The target is a DUF5655 domain-containing protein from Bacillota, possibly just one domain of it.

Target sequence: MSERDNKLNIIEQFKILIKSIDKYDRHYYYLDLKNKKKPALIVMQLSHTGNGYINGSYVNTSAYKTTKAGDINIKNLTDAEIIQLIDEAIHNLT

The site is made mostly of loops, including Y24, the stretch from M44 to N55, T67 to D71, and K75. R26 joins it from a strand and S57 from a helix.

The binder is a helical miniprotein of 74 residues, starting as: MSKMLQKLVQQLYDAVVAGDERAATSLIADMLDVAEPPDRAFVERLQRLFAAGDFREMERVLRPQLREIRAENN

Computed backbone of the complex, before any changes:
Amino acid sequence: MSERDNKLNIIEQFKILIKSIDKYDRHYYYLDLKNKKKPALIVMQLSHTGNGYINGSYVNTSAYKTTKAGDINIKNLTDAEIIQLIDEAIHNLT
Amino acid sequence: MSKMLQKLVQQLYDAVVAGDERAATSLIADMLDVAEPPDRAFVERLQRLFAAGDFREMERVLRPQLREIRAENN
Repeated sequence: MSERDNKLNIIEQFKILIKSIDKYDRHYYYLDLKNKKKPALIVMQLSHTGNGYINGSYVNTSAYKTTKAGDINIKNLTDAEIIQLIDEAIHNLT
Repeated sequence: MSKMLQKLVQQLYDAVVAGDERAATSLIADMLDVAEPPDRAFVERLQRLFAAGDFREMERVLRPQLREIRAENN
């Protein structure tokens, strides 16, 4: 099982998230927001290498390195860290 | 240059032309992970140009590389 497949399995435990896949096989996970037209993008750009990003707008990023856009690369995070960050994002948005 | 890296070069060019900075960030990270030693300097140059926000120069660097890739595969 690839690093990416492991991450897909973890993220997809969050049944509230809606998955999208682009033409380059990069995976995205959205949360529908009550009373909003646009869903919140929680996890983005998850590629075959296991590089993928949690949207830093929805979580406390102070313990993590961030991209220029403020996002957290999940490639080298533990399963527990990924779960905690996604859970935090969902909690903050609901 | 590996087939995987060739695909990423095309995707990065498309992202740069579209102004899609999040896609470009992701693609450069992937390119750094898959690049074999002969190609590392090329990818590191793109990384530096992206960090500097020099997207015009990224296009100038990527265009001839894509032309070369296309010539090798045809």

All structures and binding effects here come from computed models of the complex, not from measurements. Each step mutates the binder and is compared with the working design, the best one so far.

## Step 1: S26K

Binder S26, on helix 2, hydrogen-bonds to target R26 and the backbone of Q45, and rests against Q45 and Y53. Is S26K bad news for binding?

Yes, predicted binding suffers badly. The model finds no reliable placement for the binder, so new contacts cannot be read. A long, positive lysine probably fits poorly in this close space beside a target arginine.

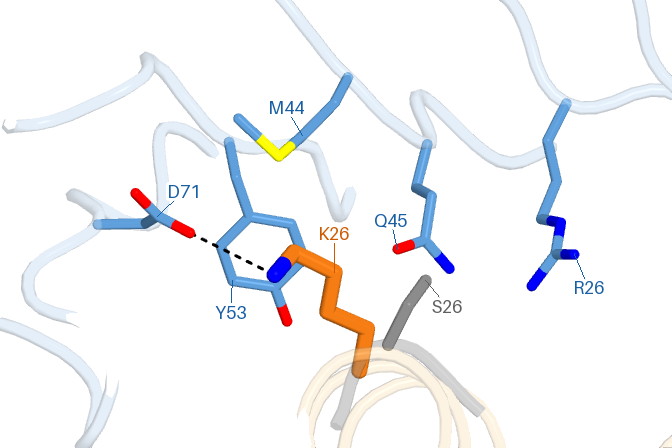
S26K, with the old side chain in gray, the new one in orange, and target R26, M44, Q45, Y53 and D71 in blue. Only one of the repeated predictions is pictured each time, with dashes for its possible hydrogen bonds; some don't hold up in repeat predictions, and the text doesn't count them.

## Step 2: S26R

The same serine, facing target R26, Q45 and Y53, now becomes arginine. Is it true that S26R would impair recognition of the target?

True, predicted recognition is severely impaired. Again no trustworthy pose emerges. Arginine offers more hydrogen-bonding groups than lysine but shares its length and charge, the likely sources of trouble.

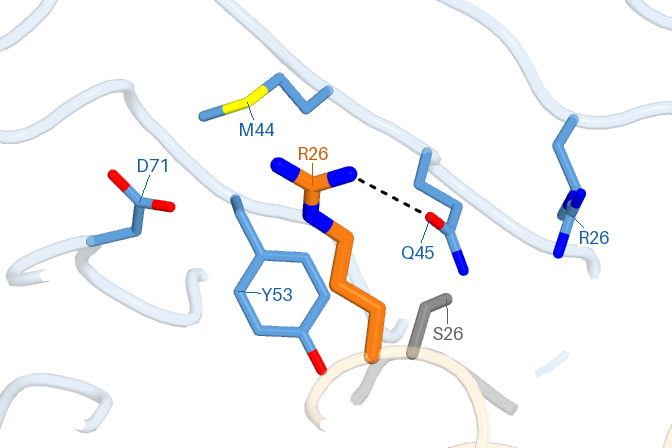
S26R beside target R26, Q45, Y53 and D71.

## Step 3: V34M

Binder V34, on helix 2, only grazes target H48 and T49. Briefly, what does V34M do to binding?

It impairs it, by prediction. Methionine brushes H48 alone and adds no firm contact. So small a change in contacts does not explain the loss.

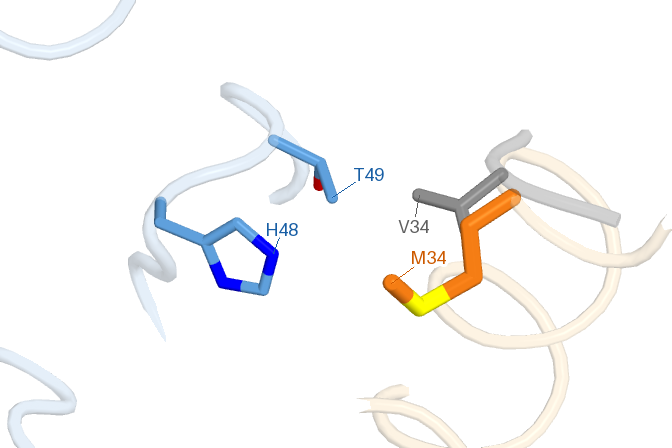
V34M near target H48 and T49.

## Step 4: R22L

Binder R22, on helix 2, lies against target M44 and forms a salt bridge with D71. Would R22L disrupt binding?

Yes, modelled binding is heavily disrupted. Leucine keeps the M44 contact but cannot pair with D71, and binder S26 loses its packing against target Y53. Nonpolar contact alone seems a poor substitute for arginine's charged tip.

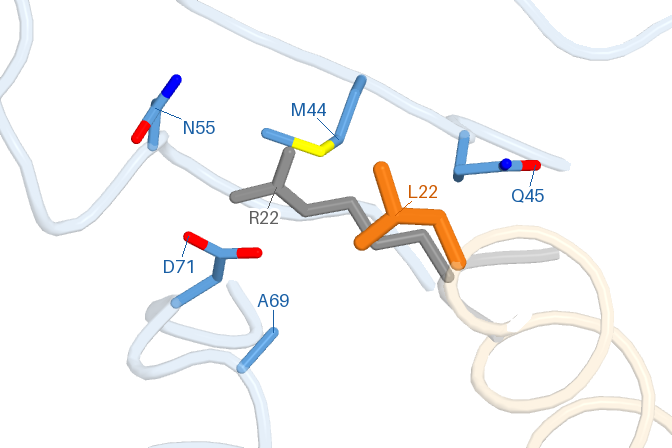
R22L among target M44, Q45, N55, A69 and D71.

## Step 5: L8F/D30L

Binder L8, on helix 1, scarcely reaches target R26. Binder D30, on helix 2, forms a salt bridge with that arginine, hydrogen-bonds to target S47, T49 and N51, and sits against T49. Is L8F/D30L one to keep or toss?

Toss it, since predicted binding worsens sharply. The variant has no dependable pose. Leucine can make none of the aspartate's polar side-chain bonds, so D30L is the likelier cause, though the two mutations are not tested apart.

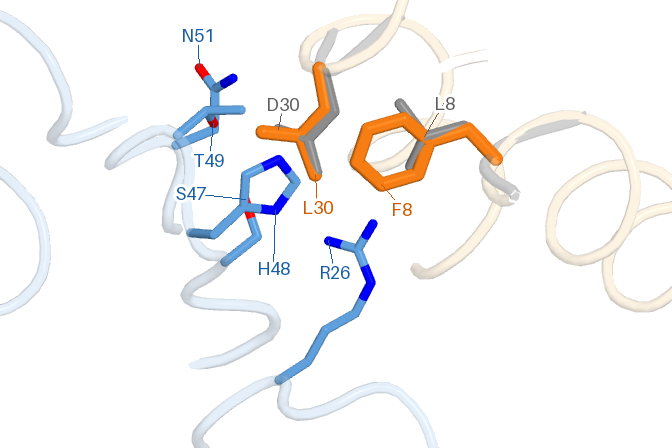
L8F/D30L laid onto the working design's pose, with target R26, S47, H48, T49 and N51.

## Step 6: R22I

Isoleucine now replaces the binder arginine that touches target M44 and pairs with D71. Is R22I bad news for binding?

Yes, binding is expected to suffer greatly. The binder cannot be placed with confidence. Like leucine, isoleucine offers D71 no charge, which supports the idea that this salt bridge matters. The starting sequence is still the working design.

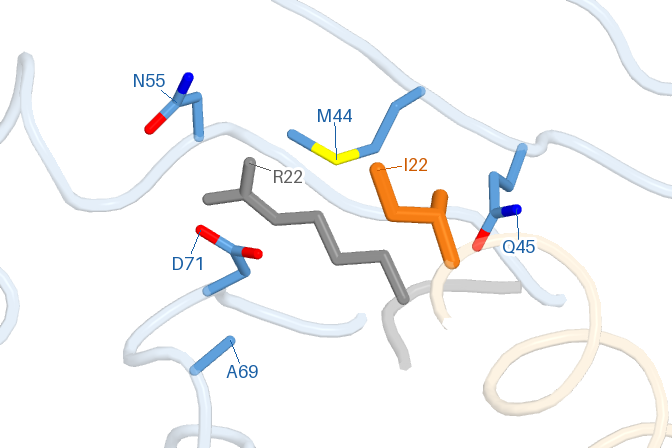
R22I with target M44, A69 and D71 nearby.

## Step 7: S26A/A51Y

Binder S26 makes its hydrogen bonds to target R26 and Q45 next to Y53, while binder A51, on helix 3, just brushes target K68. Is it true that S26A/A51Y would impair recognition?

Not true. Predicted recognition improves, and both mutations enter the working design. A26 nestles against target Q45 and Y53 without the serine's hydrogen bonds, and Y51 still only skims K68. Position 26 may need smallness more than polarity, but this step cannot divide the credit between the mutations.

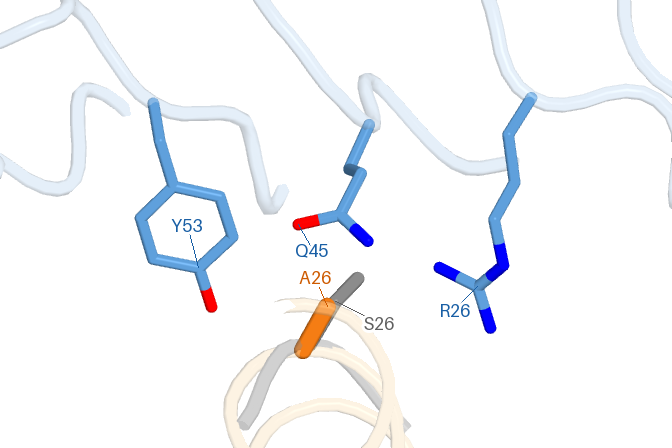
S26A facing target R26, Q45 and Y53.

## Step 8: Y51D

The binder's new Y51 has only a glancing contact with target K68. In short, how does Y51D affect binding?

It has essentially no predicted effect, so Y51 stays. Aspartate also merely grazes K68, forming no salt bridge despite its opposite charge. Elsewhere, binder Q11 gains a hydrogen bond to target R26. The ring appears dispensable, which hints, without proving, that S26A drives the previous gain.

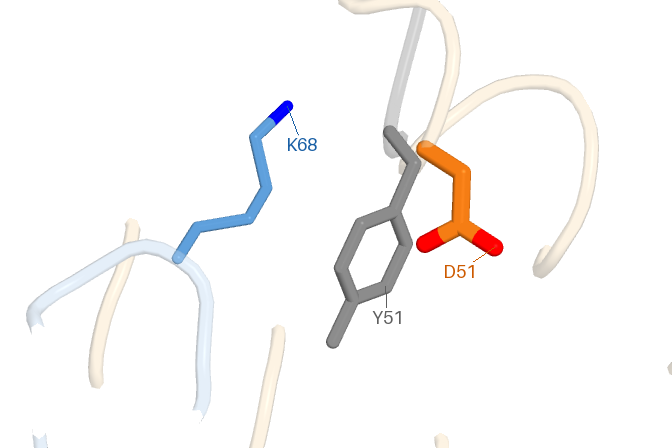
Y51D next to target K68.

## Step 9: A23S

Binder A23, on helix 2, lightly touches target Q45. Would A23S disrupt binding?

No, modelled binding looks undisturbed, and the working design keeps alanine. Serine hydrogen-bonds to Q45, and binder Q11 again gains a bond to target R26. Polar groups must give up water to bond with each other, which may be why these additions bring no clear benefit.

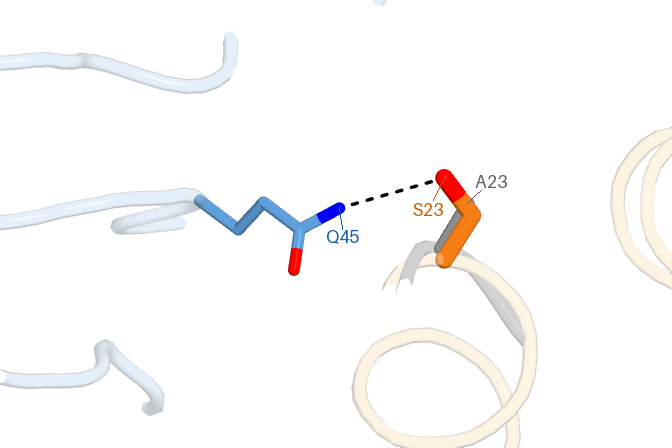
A23S beside target Q45.

## Step 10: Q11E/E21D

Binder Q11, on helix 1, leans on target Y24. Binder E21, on helix 2, lies against target K68 and forms a salt bridge with it. For binding, is Q11E/E21D one to keep or toss?

Toss it, as computed binding worsens. E11 holds on to Y24 and gains a salt bridge with target R26, but D21 has no stable contact with the target. Aspartate, a carbon shorter than glutamate, probably falls short of K68. That loss may outweigh the new bridge, although neither mutation is tested alone.

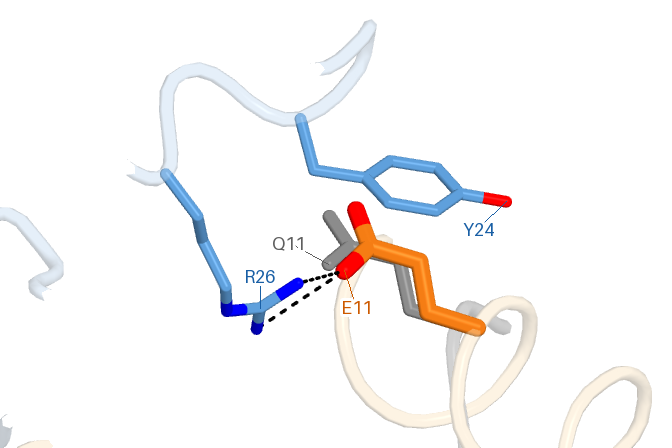
Q11E with target Y24 and R26.

## Step 11: A24M

Binder A24, on helix 2, makes no lasting contact with the target. Briefly, what does A24M do to binding?

It improves predicted binding and joins the working design. Methionine makes no lasting target contact either. However, binder F50 now packs against target K68 and hydrogen-bonds to it through the backbone, while binder R22 loses touch with target A69. The effect seems indirect, perhaps because the larger side chain adjusts how helix 3 sits against helix 2.

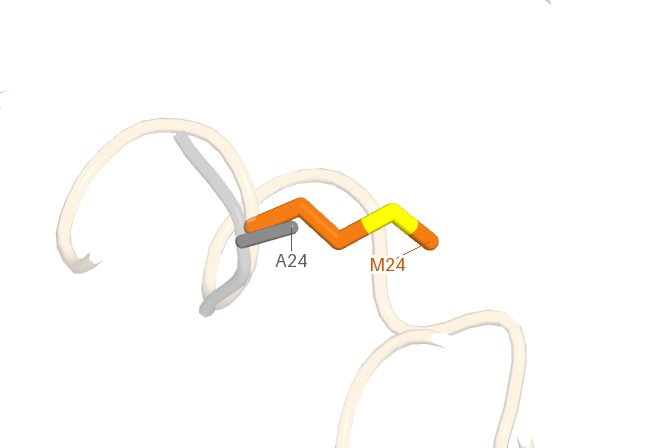
A24M, with no target residue close enough to be drawn.

## Step 12: F50K

Binder F50, on helix 3, meets target K68 through packing and a backbone hydrogen bond. Is F50K bad news for binding?

Yes, predicted binding suffers. K50 hardly reaches K68. Binder E21 loses its salt bridge to that lysine, the backbone bond passes to binder Y51, and binder R22 shifts its packing from target M44 to A69. A positive charge near K68 is plausibly unwelcome, and removing the ring may also loosen local packing.

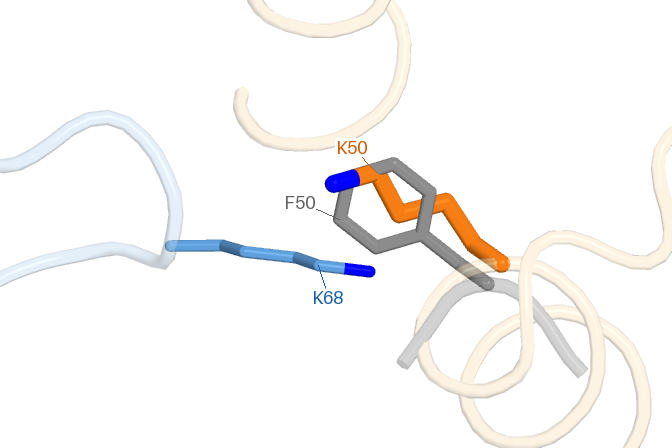
F50K near target K68.

## Step 13: Y51D

With M24 in place, binder Y51 still only skirts target K68. Is it true that Y51D would impair recognition in this setting?

Not true. Predicted recognition stays about steady, and Y51 is retained. D51 remains at the fringe of K68, binder E21 loses its bridge to that lysine, and binder R22 regains target A69. Position 51 again looks tolerant. The E21 bridge also seems expendable here, so its loss may not fully explain step 10.

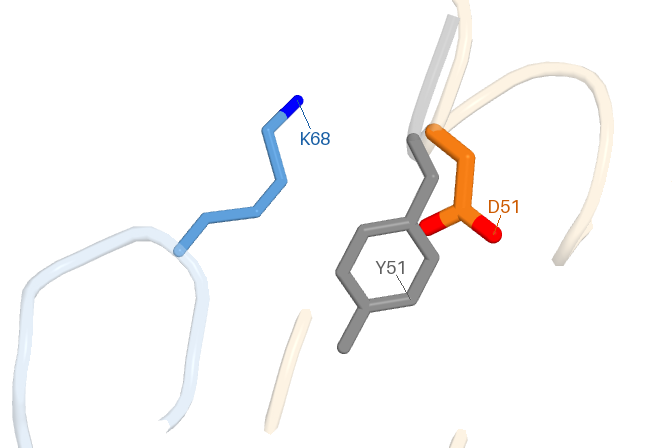
Y51D alongside target K68.

## Step 14: L27V

Binder L27, on helix 2, presses against target R26. Would L27V disrupt binding?

No, it greatly enhances predicted binding and is carried forward. The shorter valine only brushes R26, while binder D14, on helix 1, gains packing against target Y24. Trimming the side chain may let neighboring surfaces settle together, though the contact changes are modest for so large a gain.

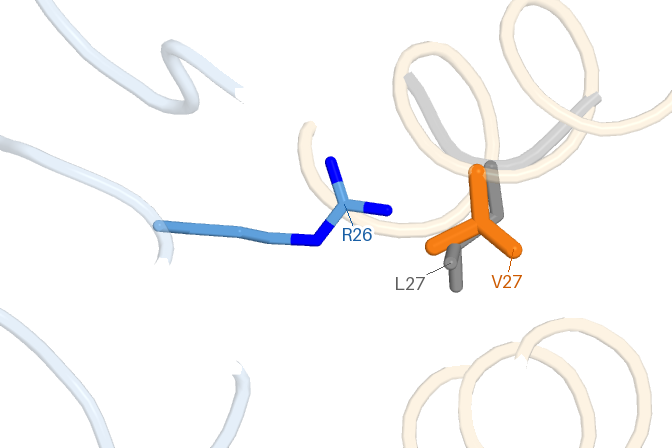
L27V beside target R26.

## Step 15: V27W

Binder V27 sits at the edge of contact with target R26. Is V27W one to keep or toss?

Toss it, because modelled binding worsens. Tryptophan packs against target Y24 and R26, and binder T25 and A29 gain contacts with target Y53 and N51, respectively. But binder Q11 loses its hydrogen bond to R26, and D14 loses both its bond and its packing with Y24. The bulky ring probably displaces helix 1 contacts worth more than those it adds.

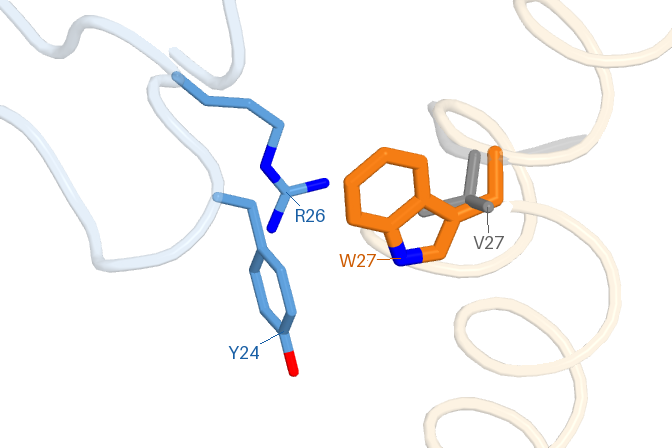
V27W with target Y24 and R26.

## Step 16: T25V/A26Y

Binder T25 rests on target T67, and its neighbor A26 on target Q45 and Y53. In short, how does T25V/A26Y affect binding?

It strongly impairs predicted binding, so the working design stands. V25 keeps T67, and Y26 keeps Q45 and Y53 while adding a hydrogen bond to target D71. Elsewhere, binder D14 and R22 lose their packing against target Y24 and M44, respectively, and binder E21 loses its bridge to K68. Crowding by tyrosine would fit the lysine and arginine results at position 26, but T25V may share the blame.

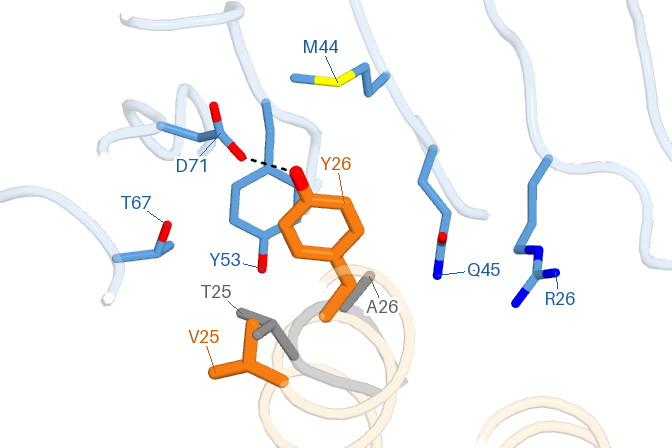
T25V/A26Y among target R26, M44, Q45, Y53, T67 and D71.

## The resulting design

The best design overall carries A24M/S26A/L27V/A51Y. It is predicted to bind far better than the start, and its interface is modelled with confidence.

Final sequence: MSKMLQKLVQQLYDAVVAGDERAMTAVIADMLDVAEPPDRAFVERLQRLFYAGDFREMERVLRPQLREIRAENN

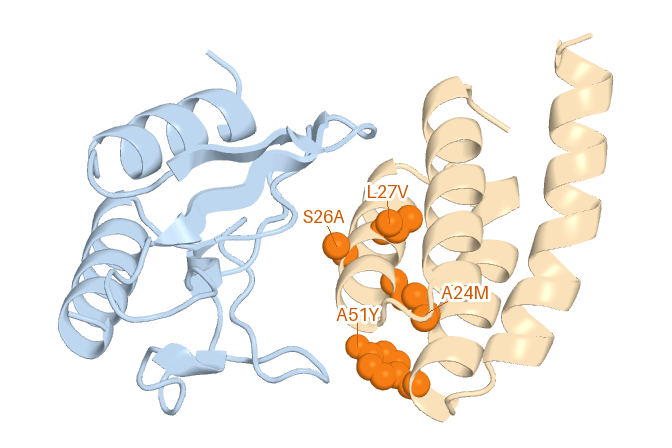
The whole final complex, with the target in pale blue, the binder in pale orange, and the side chains that differ from the start as orange spheres.

## What this target wants

The predictions favor an interface built around binder helix 2, with charges that match the target's. Position 22 favors arginine, which pairs with target D71 and lies against M44. Aspartate at 30 appears well suited to target R26, S47, T49 and N51. Binder E21 and D33 flank these with salt bridges to target K68 and K75, though their separate worth is not established.

Between those charges, the models favor compact side chains: alanine at 26 against target Q45 and Y53, and valine at 27 near target R26. These seem to leave room for binder Q11 and D14 to meet target Y24. Methionine at 24 appears to help indirectly, and phenylalanine at 50 suits target K68. Position 51 accepts tyrosine or aspartate, and position 23 alanine or serine.

The predictions argue against nonpolar replacements for binder R22 and probably D30, long or bulky residues at 26, leucine or tryptophan at 27, methionine at 34, and lysine at 50. An added hydrogen bond or extra packing does not by itself improve predicted binding, and has to be weighed against the contacts it displaces.